# Side-chain changes in an antibody Fv against an AsnC/Lrp ligand-binding domain

## The binding surface

The binder covers a helix, a neighbouring strand and nearby loops of the target, a transcription regulator AsnC/Lrp ligand binding domain-containing protein. All structures here are computed, and each effect on binding is a judgement drawn from the predicted interface rather than a measurement.

Target sequence: MTKNAGKIYLLINTEIGKERYVRDELRKLEHVNSADMITGRYDIIATLEGESVGEIFATVINSIRAIKGIVRTETNVVFN

Starting Fv: VH: EVQLVESGGGLVQPGGSLRLSCAASGFDAIDSIAHWVRQAPGKGLEWVASILVIFSYTSYADSVKGRFTISADTSKNTAYLQMNSLRAEDTAVYYCARERFEDIDEGGPLSEYWGQGTLVTVSS VL: DIQMTQSPSSLSASVGDRVTITCRASQSVYDSLAWYQQKPGKAPKLLIYSADTLQSGVPSRFSGSRSGTDFTLTISSLQPEDFATYYCQQTDSSRRTFGQGTKVEIK

Predicted complex (target, then binder):
């Protein structure tokens, strides 16, 4: 059986002072493999993994949307 | 103005088939999740099927898996529910619901819309 | 499937009353829970998503909260237009299951 494993890098900006909270909430979610505070234009980078990109979006996107303190994100779908 | 119009309901015998349509206007369907939700007379809401249109990712309730197929035609802004091997317990008002798939990247309030429903009656 | 157990199944209340409806998920759904209002002959209307976020145009007398797998919809001061049936729905998975509903009736 051939499956296209899904992987997403999510770059996140948070409200001032919410960085640690958002990171910790992300780490609780299914499909979130890692979430780390970073330097640069974004405050957090998270990796999301699942059996497909469609599965990841279908299951976790609403729980990410529900995290208080996220200002914006940038979604980068991994090819191959 | 966003509008959803369901069609395709009617009276059908057990074992028969129907195809429901949910035509959308006022937004781009490729950026949406379409849901079918049914309500048997005097009963509560039951989720039936969903499609995340851009990825063609489908999900089905156990009660309909193998008999129903959800699909979308982005060129027509229309989602479909093909219902085969219909049973009396499938009798219900079928609602189409669509939420605009806003990548969390854009933020903003949730855009969700419902049609007014189409009645399916499965009776001999 | 994630089962949503809603209570009570019905209640009677007067205009001005504080009304509380609860919904329990069979497993964690995080904050991915929606509340709907439905009036006879009408499609459901989304009131709250993400457990406690009011949908645009919904009056502030509606509020939602979460404690673990327990979720609460509160109407702080019931109005005549609030007599309806209310449903919770988990939205954490692609299988968007509903609770059984709570009918709010005039006392």
């Amino acid at each position: 059986m051939t499956k296209n494993a899904g992987k997403i890098y999510l770059l996140i900006n948070t409200e001032i002072g919410k960085e640690r909270y958002v990171r910790d909430e992300l780490r609780k979610l299914e499909h979130v493999n890692s979430a780390d505070m970073i330097t640069g234009r974004y405050d957090i980078i998270a990796t999301l993994e699942g059996e497909s990109v469609g599965e990841i979006f279908a299951t976790v996107i609403n729980s990410i949307r529900a995290i208080k303190g996220i200002v914006r994100t940038e979604t980068n779908v991994v090819f191959n | 103005e966003v509008q959803l119009v369901e069609s395709g309901g009617g009276l059908v015998q057990p074992g028969g088939s129907l195809r429901l349509s949910c035509a959308a206007s006022g937004f781009d369907a490729i950026d949406s999740i379409a849901h079918w939700v049914r309500q048997a007379p005097g009963k509560g809401l039951e989720w039936v099927a969903s499609i995340l249109v851009i990825f063609s990712y489908t999900s089905y309730a156990d009660s309909v898996k193998g008999r129903f197929t959800i699909s979308a035609d982005t060129s027509k802004n229309t989602a479909y529910l093909q219902m085969n091997s219909l049973r009396a317990e499938d009798t219900a008002v079928y609602y189409c619901a669509r939420e605009r798939f806003e990548d969390i990247d854009e933020g903003g309030p949730l855009s969700e819309y419902w049609g007014q429903g189409t009645l399916v009656t499965v009776s001999s | 499937d994630i089962q949503m157990t809603q209570s009570p199944s019905s209640l009677s209340a007067s205009v001005g009353d504080r009304v509380t409806i609860t919904c329990r998920a069979s497993q964690s759904v995080y904050d991915s829970l929606a509340w709907y209002q439905q009036k006879p002959g009408k499609a459901p209307k989304l009131l709250i998503y993400s457990a406690d976020t009011l949908q645009s145009g919904v009056p502030s007398r509606f509020s939602g909260s979460r404690s673990g797998t327990d979720f609460t919809l509160t109407i702080s001061s019931l109005q005549p237009e609030d007599f309806a049936t209310y449903y919770c729905q988990q939205t954490d998975s692609s299988r968007r299951t509903f609770g059984q509903g709570t009918k709010v009736e005039i006392k």

Binder residues are marked HC (heavy chain) or LC (light chain), and unmarked residues belong to the target. Numbering runs sequentially along each chain and follows no antibody scheme.

Initially, CDR-H2 lies against the helix from Val53 to Ala58, while CDR-H3 spans that helix and the strand bearing Thr73 and Thr75. The LC loops meet Asn62, Ser63, Ala66 and Lys68. Each variant is built on, and compared with, the baseline, meaning the best design so far.

## HC Ile104Met, HC Asp105Ile and LC Ser93Arg

With HC Ile104Met, HC Asp105Ile and LC Ser93Arg, the binder is predicted to grip the target far worse. In the baseline, HC Ile104 packs against Ile61, Ile64, Arg65 and Thr73, HC Asp105 hydrogen-bonds to Thr73 and Thr75, and LC Ser93 grazes Ala58 and Thr59. Isoleucine cannot make those side-chain hydrogen bonds, but the variant has no reliable pose from which to assign a cause.

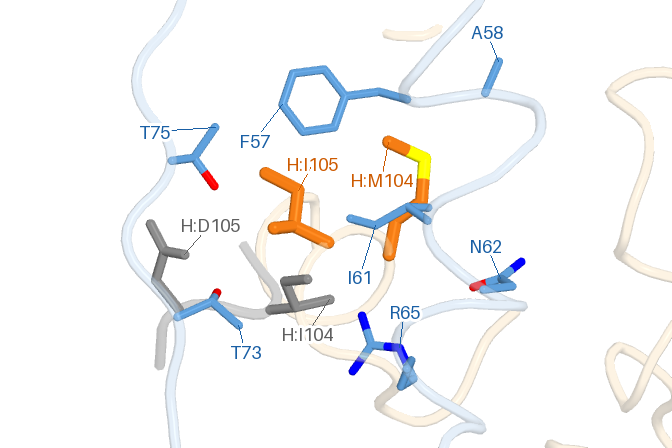
HC Ile104Met and Asp105Ile, laid onto the earlier pose near Ile61, Arg65, Thr73 and Thr75, with old side chains gray, new ones orange and target residues blue. Dashes in these pictures mark polar contacts in a single prediction; the text follows the consensus of the predictions, so the two can differ.

## LC Tyr30Arg and LC Thr91Asp

The LC Tyr30Arg and Thr91Asp variant looks, in the model, like a better binder than the baseline. LC Arg30 keeps tyrosine's hydrogen bond to the Lys28 backbone and its contact with Leu29, but leaves Ser63. LC Asp91 retains a backbone hydrogen bond to Asn62 and adds packing and a side-chain bond, as suits a carboxylate facing an amide. Elsewhere, bonds from LC Ser32 to the Ser63 backbone and LC Thr53 to Lys68 disappear. Both changes carry forward, their contributions unresolved.

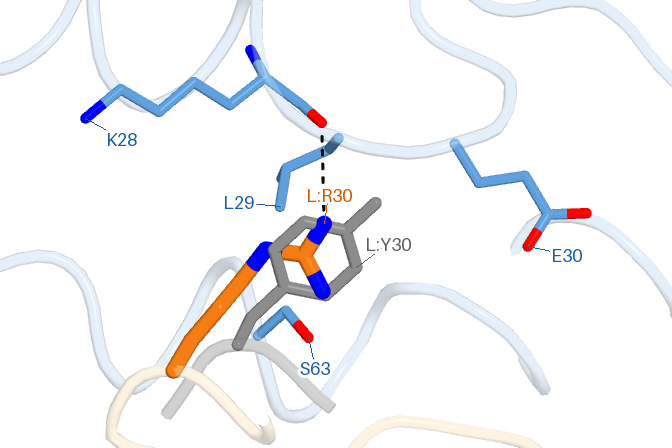
LC Tyr30Arg beside Lys28, Leu29 and Ser63.

## LC Ser32Arg

Against the baseline, the LC Ser32Arg variant loses heavily on predicted affinity. The serine in CDR-L1 only brushes Asn62, Ser63 and Ala66, and the arginine variant yields no dependable pose. A long, charged side chain may not fit so near the helix.

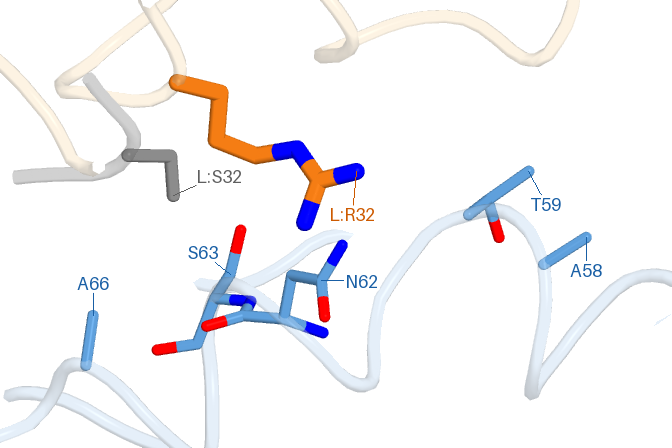
LC Ser32Arg near Asn62, Ser63 and Ala66.

## HC Phe55Tyr

HC Phe55Tyr is expected to leave the binder holding the target more tightly. Both rings pack against Val53, Gly54 and Phe57, where glycine's lack of a side chain allows a close approach. The added hydroxyl has no identified partner, so the contacts do not explain the gain. HC Tyr55 joins the baseline.

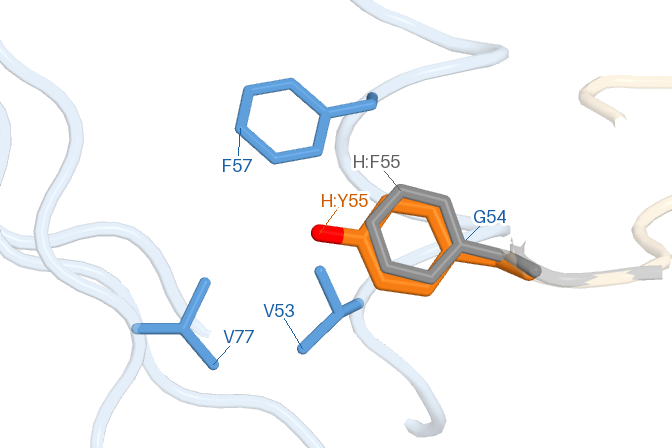
HC Phe55Tyr beside Val53, Gly54 and Phe57.

## LC Asp31Asn, LC Asp92Gly and LC Arg95Lys

With LC Asp31Asn, Asp92Gly and Arg95Lys, the modelled grip on the target improves. LC position 31 shifts from Lys68 to Ala66, where a neutral amide may sit comfortably. LC Gly92 gives up aspartate's hydrogen bonds to Ser63, and neither residue at LC position 95 makes a steady contact. LC Arg30 now lies against the similarly charged Lys28. These contacts offer no clear reason for the gain, and all three changes are kept.

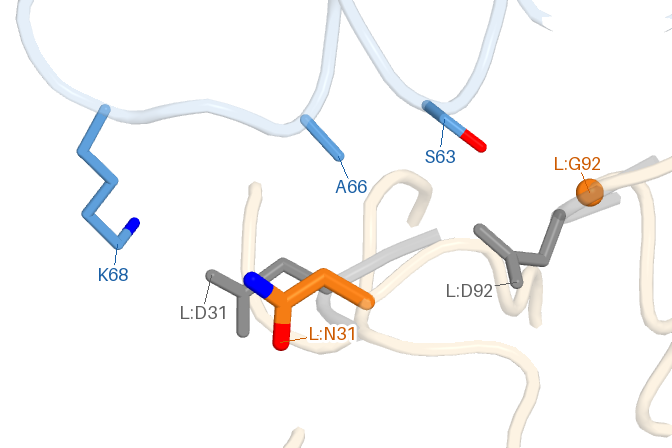
LC Asp92Gly and Asp31Asn near Ser63, Ala66 and Lys68.

## HC Tyr55Phe and LC Ser94Gly

The HC Tyr55Phe and LC Ser94Gly variant looks like a far worse binder in the prediction. HC Phe55 keeps the same partners, but LC Gly94 loses most of serine's packing on Ala58. Undoing the earlier tyrosine gain and loosening CDR-L3 may both contribute. A new backbone bond from HC Glu102 to Arg65 evidently does not compensate.

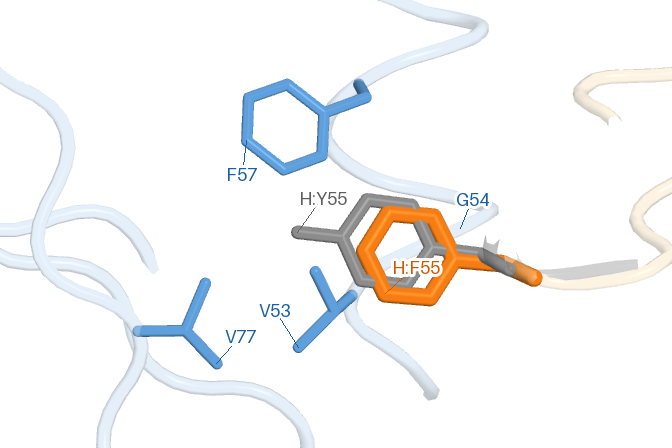
HC Tyr55Phe beside Val53, Gly54 and Phe57.

## LC Arg30Trp and LC Ser50Ile

Against the baseline, the LC Arg30Trp and Ser50Ile variant falls far behind in computed affinity. LC Trp30 packs on Lys28 and Leu29 and removes the like-charge pairing, while LC Ile50 touches Ala66 as serine does. The contacts look harmless and leave the loss unexplained.

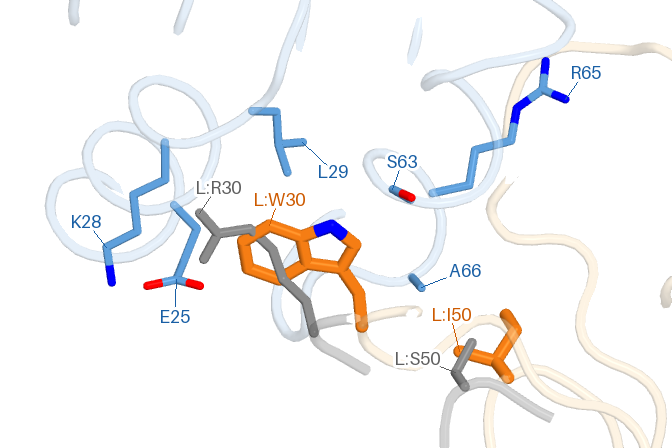
LC Arg30Trp and Ser50Ile near Lys28, Leu29 and Ala66.

## HC Glu106Asp and LC Arg30Ser

HC Glu106Asp with LC Arg30Ser is predicted to leave the binder less tightly bound. HC Glu106 packs on Val71 and shares a backbone hydrogen bond with it, whereas the shorter aspartate has no steady contact. LC Ser30 leaves Lys28 and scarcely reaches Glu25, though LC Ser32 regains its bond to the Ser63 backbone. Release of the strand is a plausible cause, but is not isolated.

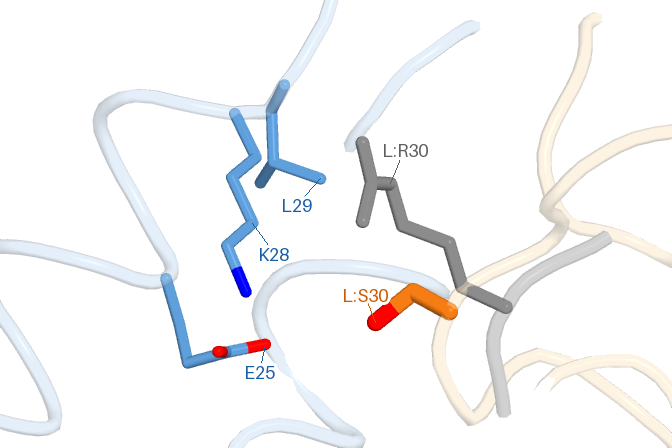
LC Arg30Ser near Glu25, Lys28 and Leu29.

## LC Ser50Phe

With LC Ser50Phe, the binder is expected to grip about as well as before. This CDR-L2 position keeps Ala66 and adds packing on Arg65 and a backbone bond to Lys68, while HC Leu52 loses contact with Gly54. There is apparently room for a ring but no net benefit, so serine stays.

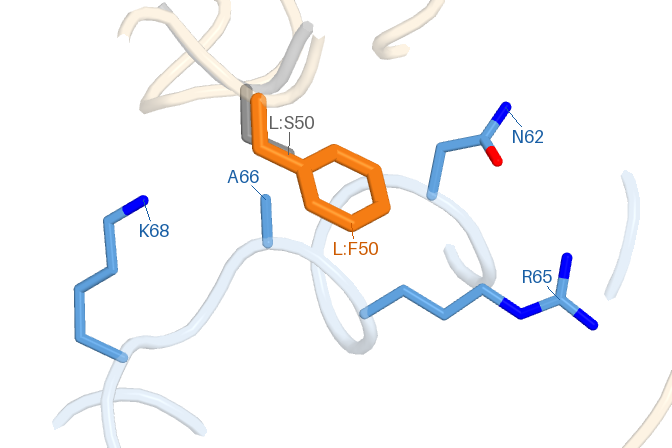
LC Ser50Phe beside Arg65, Ala66 and Lys68.

## HC Phe101Asn

The HC Phe101Asn variant looks like a weaker binder than the baseline in the model. Phenylalanine covers Phe57 and Ile61, whereas asparagine only skims Ile61, and HC Ile104 loses a backbone bond to Thr73. A small polar group probably covers this hydrophobic patch poorly.

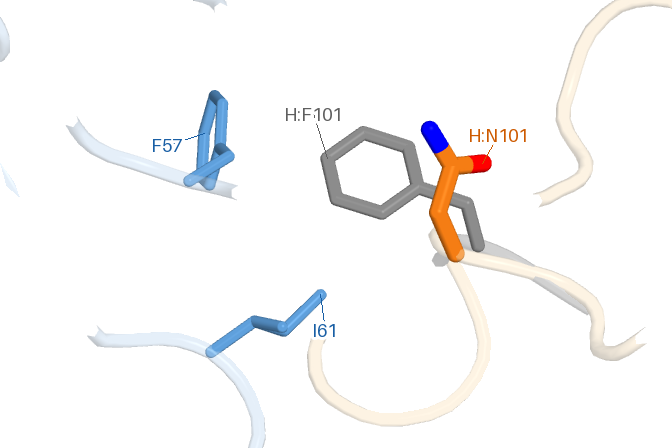
HC Phe101Asn near Phe57 and Ile61.

## LC Tyr49Leu

Against the baseline, the LC Tyr49Leu variant roughly ties on predicted affinity. The framework tyrosine packs on Arg65, and leucine makes no lasting contact. HC Glu102 gains a backbone bond to Arg65, which may offset the loss. The baseline keeps tyrosine.

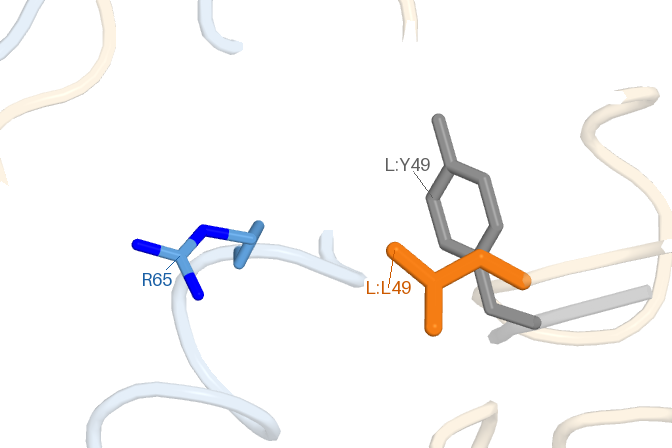
LC Tyr49Leu near Arg65.

## LC Ser32Gln, LC Ser50Glu and LC Ser93Asn

Together, LC Ser32Gln, Ser50Glu and Ser93Asn are predicted to leave the binder far less tightly bound. LC Gln32 trades a hydrogen bond to Ser63 for one to the Asn62 backbone and presses on both residues. LC Glu50 still meets Ala66, LC Asn93 remains marginal, and LC Arg30 stops packing on Lys28. Crowding at LC position 32 would agree with the arginine result, although any of the changes could contribute.

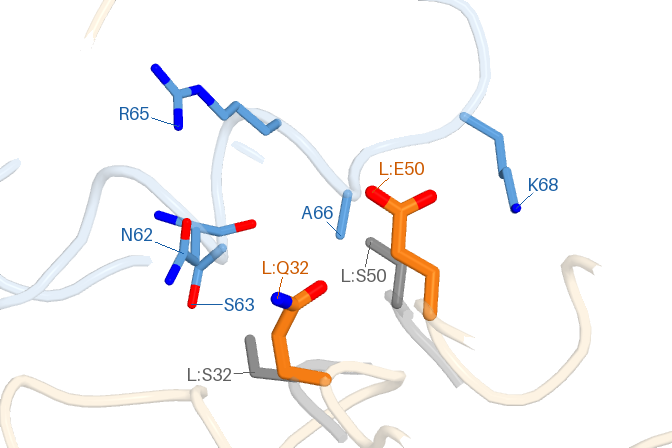
LC Ser32Gln and Ser50Glu near Asn62, Ser63 and Ala66.

## HC Phe101Gln

With HC Phe101Gln, the computed grip on the target worsens. Glutamine abandons Phe57 and Ile61 and makes only glancing contact with Arg65. Its extra length over asparagine does not restore packing, which suggests a need for a bulky nonpolar group.

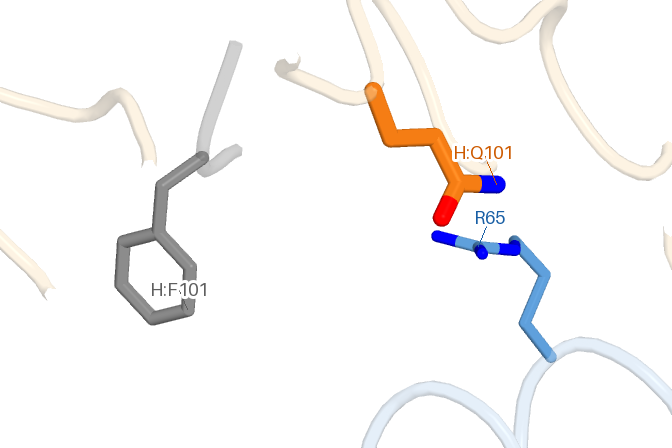
HC Phe101Gln near Arg65, with the old binder laid onto the new pose.

## LC Arg30Glu

The LC Arg30Glu variant looks like neither a better nor a worse binder in the prediction. Arginine lies against the positive Lys28, and glutamate instead approaches the negative Glu25, while LC Ser32 gains a bond to the Ser63 backbone. With both charges nearby, one repulsion may simply replace another. Arginine is retained.

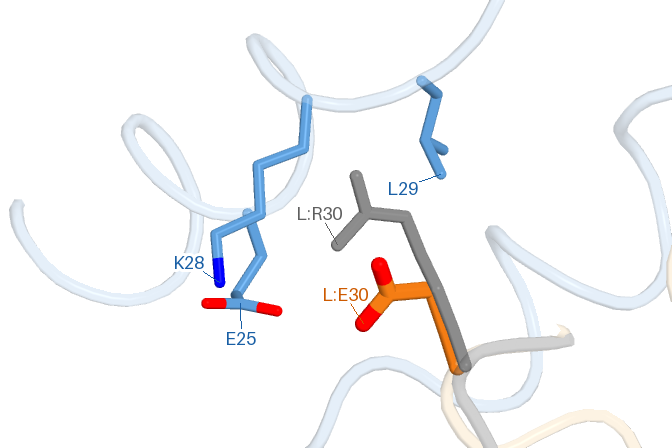
LC Arg30Glu near Glu25, Lys28 and Leu29.

## HC Gly108Glu

Against the baseline, the HC Gly108Glu variant wins on predicted affinity. Neither residue touches the target steadily, and the newly close pairing of HC Glu106 with Glu15 is between like charges, so the contacts do not account for the gain. Replacing glycine might restrain CDR-H3 in a useful shape. HC Glu108 enters the baseline.

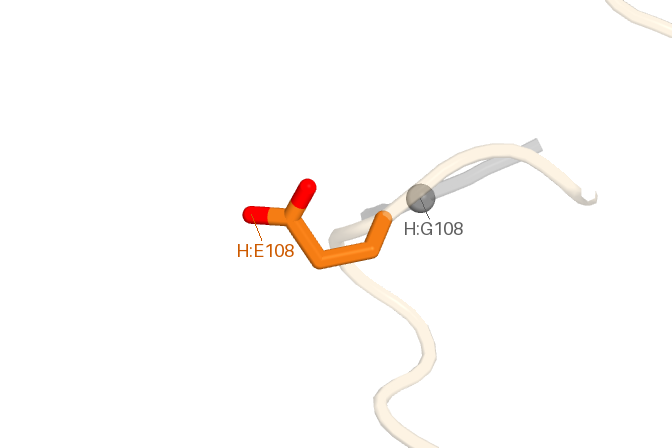
HC Gly108Glu, with no target residue close enough to be drawn.

## LC Ser32Tyr and LC Asp91Leu

LC Ser32Tyr with Asp91Leu is expected to weaken binding greatly. LC Tyr32 still hydrogen-bonds to Ser63 and now packs against it, while LC Leu91 touches Asn62 without the backbone bond. HC Phe101 picks up Ile61, but LC Asn31, Tyr49 and Ser50 lose interactions with Ala66, Arg65 and Lys68, respectively. The two larger side chains may together displace the LC from the helix.

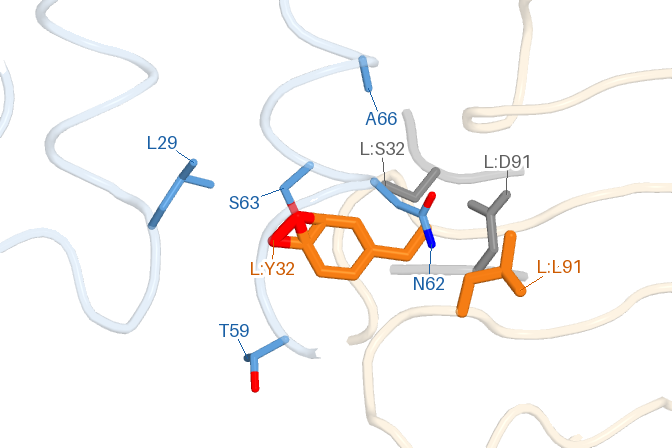
LC Ser32Tyr and Asp91Leu near Asn62, Ser63 and Ala66.

## HC Tyr55Phe, LC Arg30Gly and LC Ser94Gly

With HC Tyr55Phe, LC Arg30Gly and LC Ser94Gly, the binder is modelled as gripping the target worse. HC Phe55 again preserves the ring contacts. In the current baseline, LC Arg30 forms a salt bridge with Glu25 and packs on Leu29, and glycine does neither. LC Gly94 loses serine's packing and backbone hydrogen bond with Ala58. The cost cannot be apportioned among the changes.

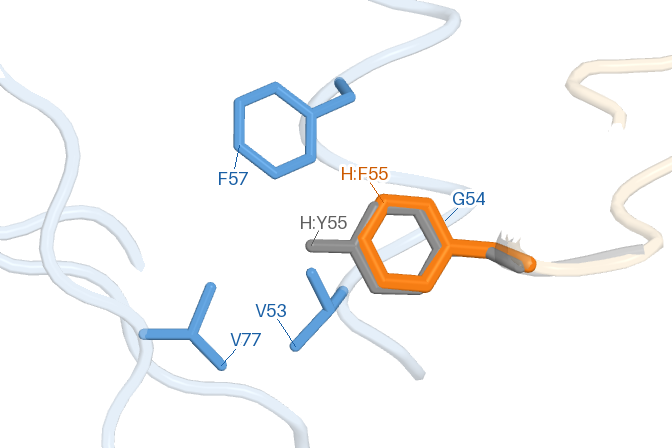
HC Tyr55Phe near Val53, Gly54, Phe57 and Val77.

## HC Tyr55Phe, HC Ser111Gln and LC Asp91Thr

The HC Tyr55Phe, HC Ser111Gln and LC Asp91Thr variant looks like a poorer binder by prediction. HC Phe55 and LC Thr91 keep their predecessors' contacts, and HC position 111 has no steady contact either way. LC Ser32 gains a bond to the Ser63 backbone, but LC Ser94 loses its backbone bond with Ala58. The decline fits the earlier preference for HC Tyr55 without isolating it.

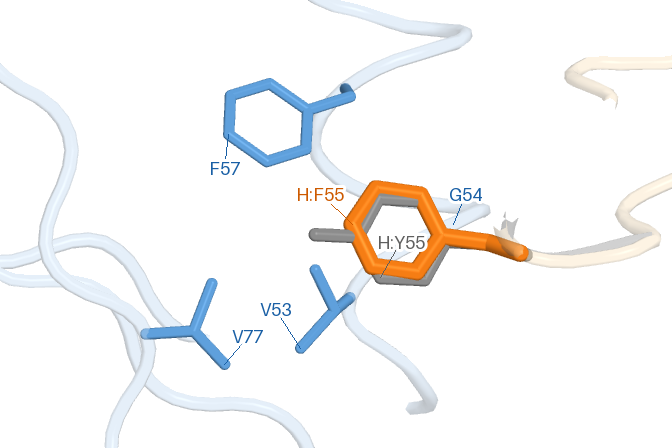
HC Tyr55Phe with Val53, Gly54 and Phe57 alongside.

## The resulting design

The best design overall is the HC Gly108Glu variant, which also carries HC Phe55Tyr and LC Tyr30Arg, Asp31Asn, Thr91Asp, Asp92Gly and Arg95Lys. It is predicted to bind far better than the starting Fv, with a confidently modelled interface.

Final Fv: VH: EVQLVESGGGLVQPGGSLRLSCAASGFDAIDSIAHWVRQAPGKGLEWVASILVIYSYTSYADSVKGRFTISADTSKNTAYLQMNSLRAEDTAVYYCARERFEDIDEGEPLSEYWGQGTLVTVSS VL: DIQMTQSPSSLSASVGDRVTITCRASQSVRNSLAWYQQKPGKAPKLLIYSADTLQSGVPSRFSGSRSGTDFTLTISSLQPEDFATYYCQQDGSSKRTFGQGTKVEIK

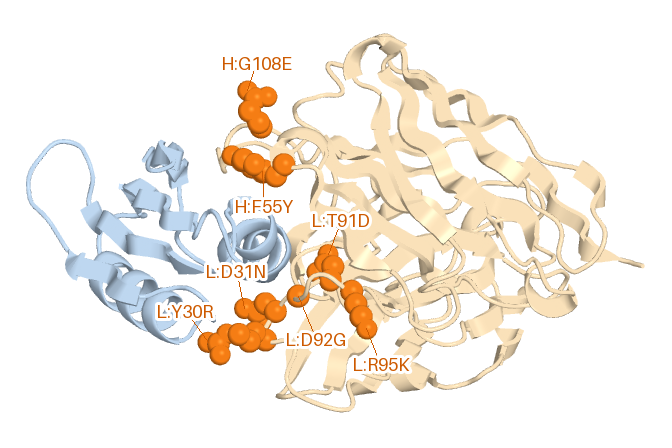
The final complex, with the target pale blue, the binder pale orange and side chains that differ from the start as orange spheres.

## What the target wants from a binder

The predictions favor aromatic cover for the helix from Val53 to Ala58. Tyrosine does better than phenylalanine at HC position 55, and phenylalanine does better than either amide at HC position 101, over Phe57.

Along the strand, the favored design places nonpolar HC Ile104 among Ile64, Arg65, Ile70 and Thr73. Acidic residues flank it: HC Asp103 hydrogen-bonds to Thr73 and Thr75, HC Asp105 pairs with Arg72, and HC Glu106 holds Val71. None is tested alone. Away from direct contact, glutamate is preferred to glycine at HC position 108.

For the LC, the predictions favor small polar residues against the helix, with LC Ser32 at Ser63, LC Asp91 at Asn62 and LC Ser94 at Ala58, although the last two are tested only in combination. LC Asp52 pairs with Lys68 in both the starting and final designs. LC position 30 tolerates either charge, and LC Leu49 and LC Phe50 are each roughly neutral.

The changes to avoid, on these predictions, are a larger side chain at LC position 32, a polar amide at HC position 101 and a return to phenylalanine at HC position 55. Every variant with glycine at LC position 94 also fares worse, though always alongside other changes.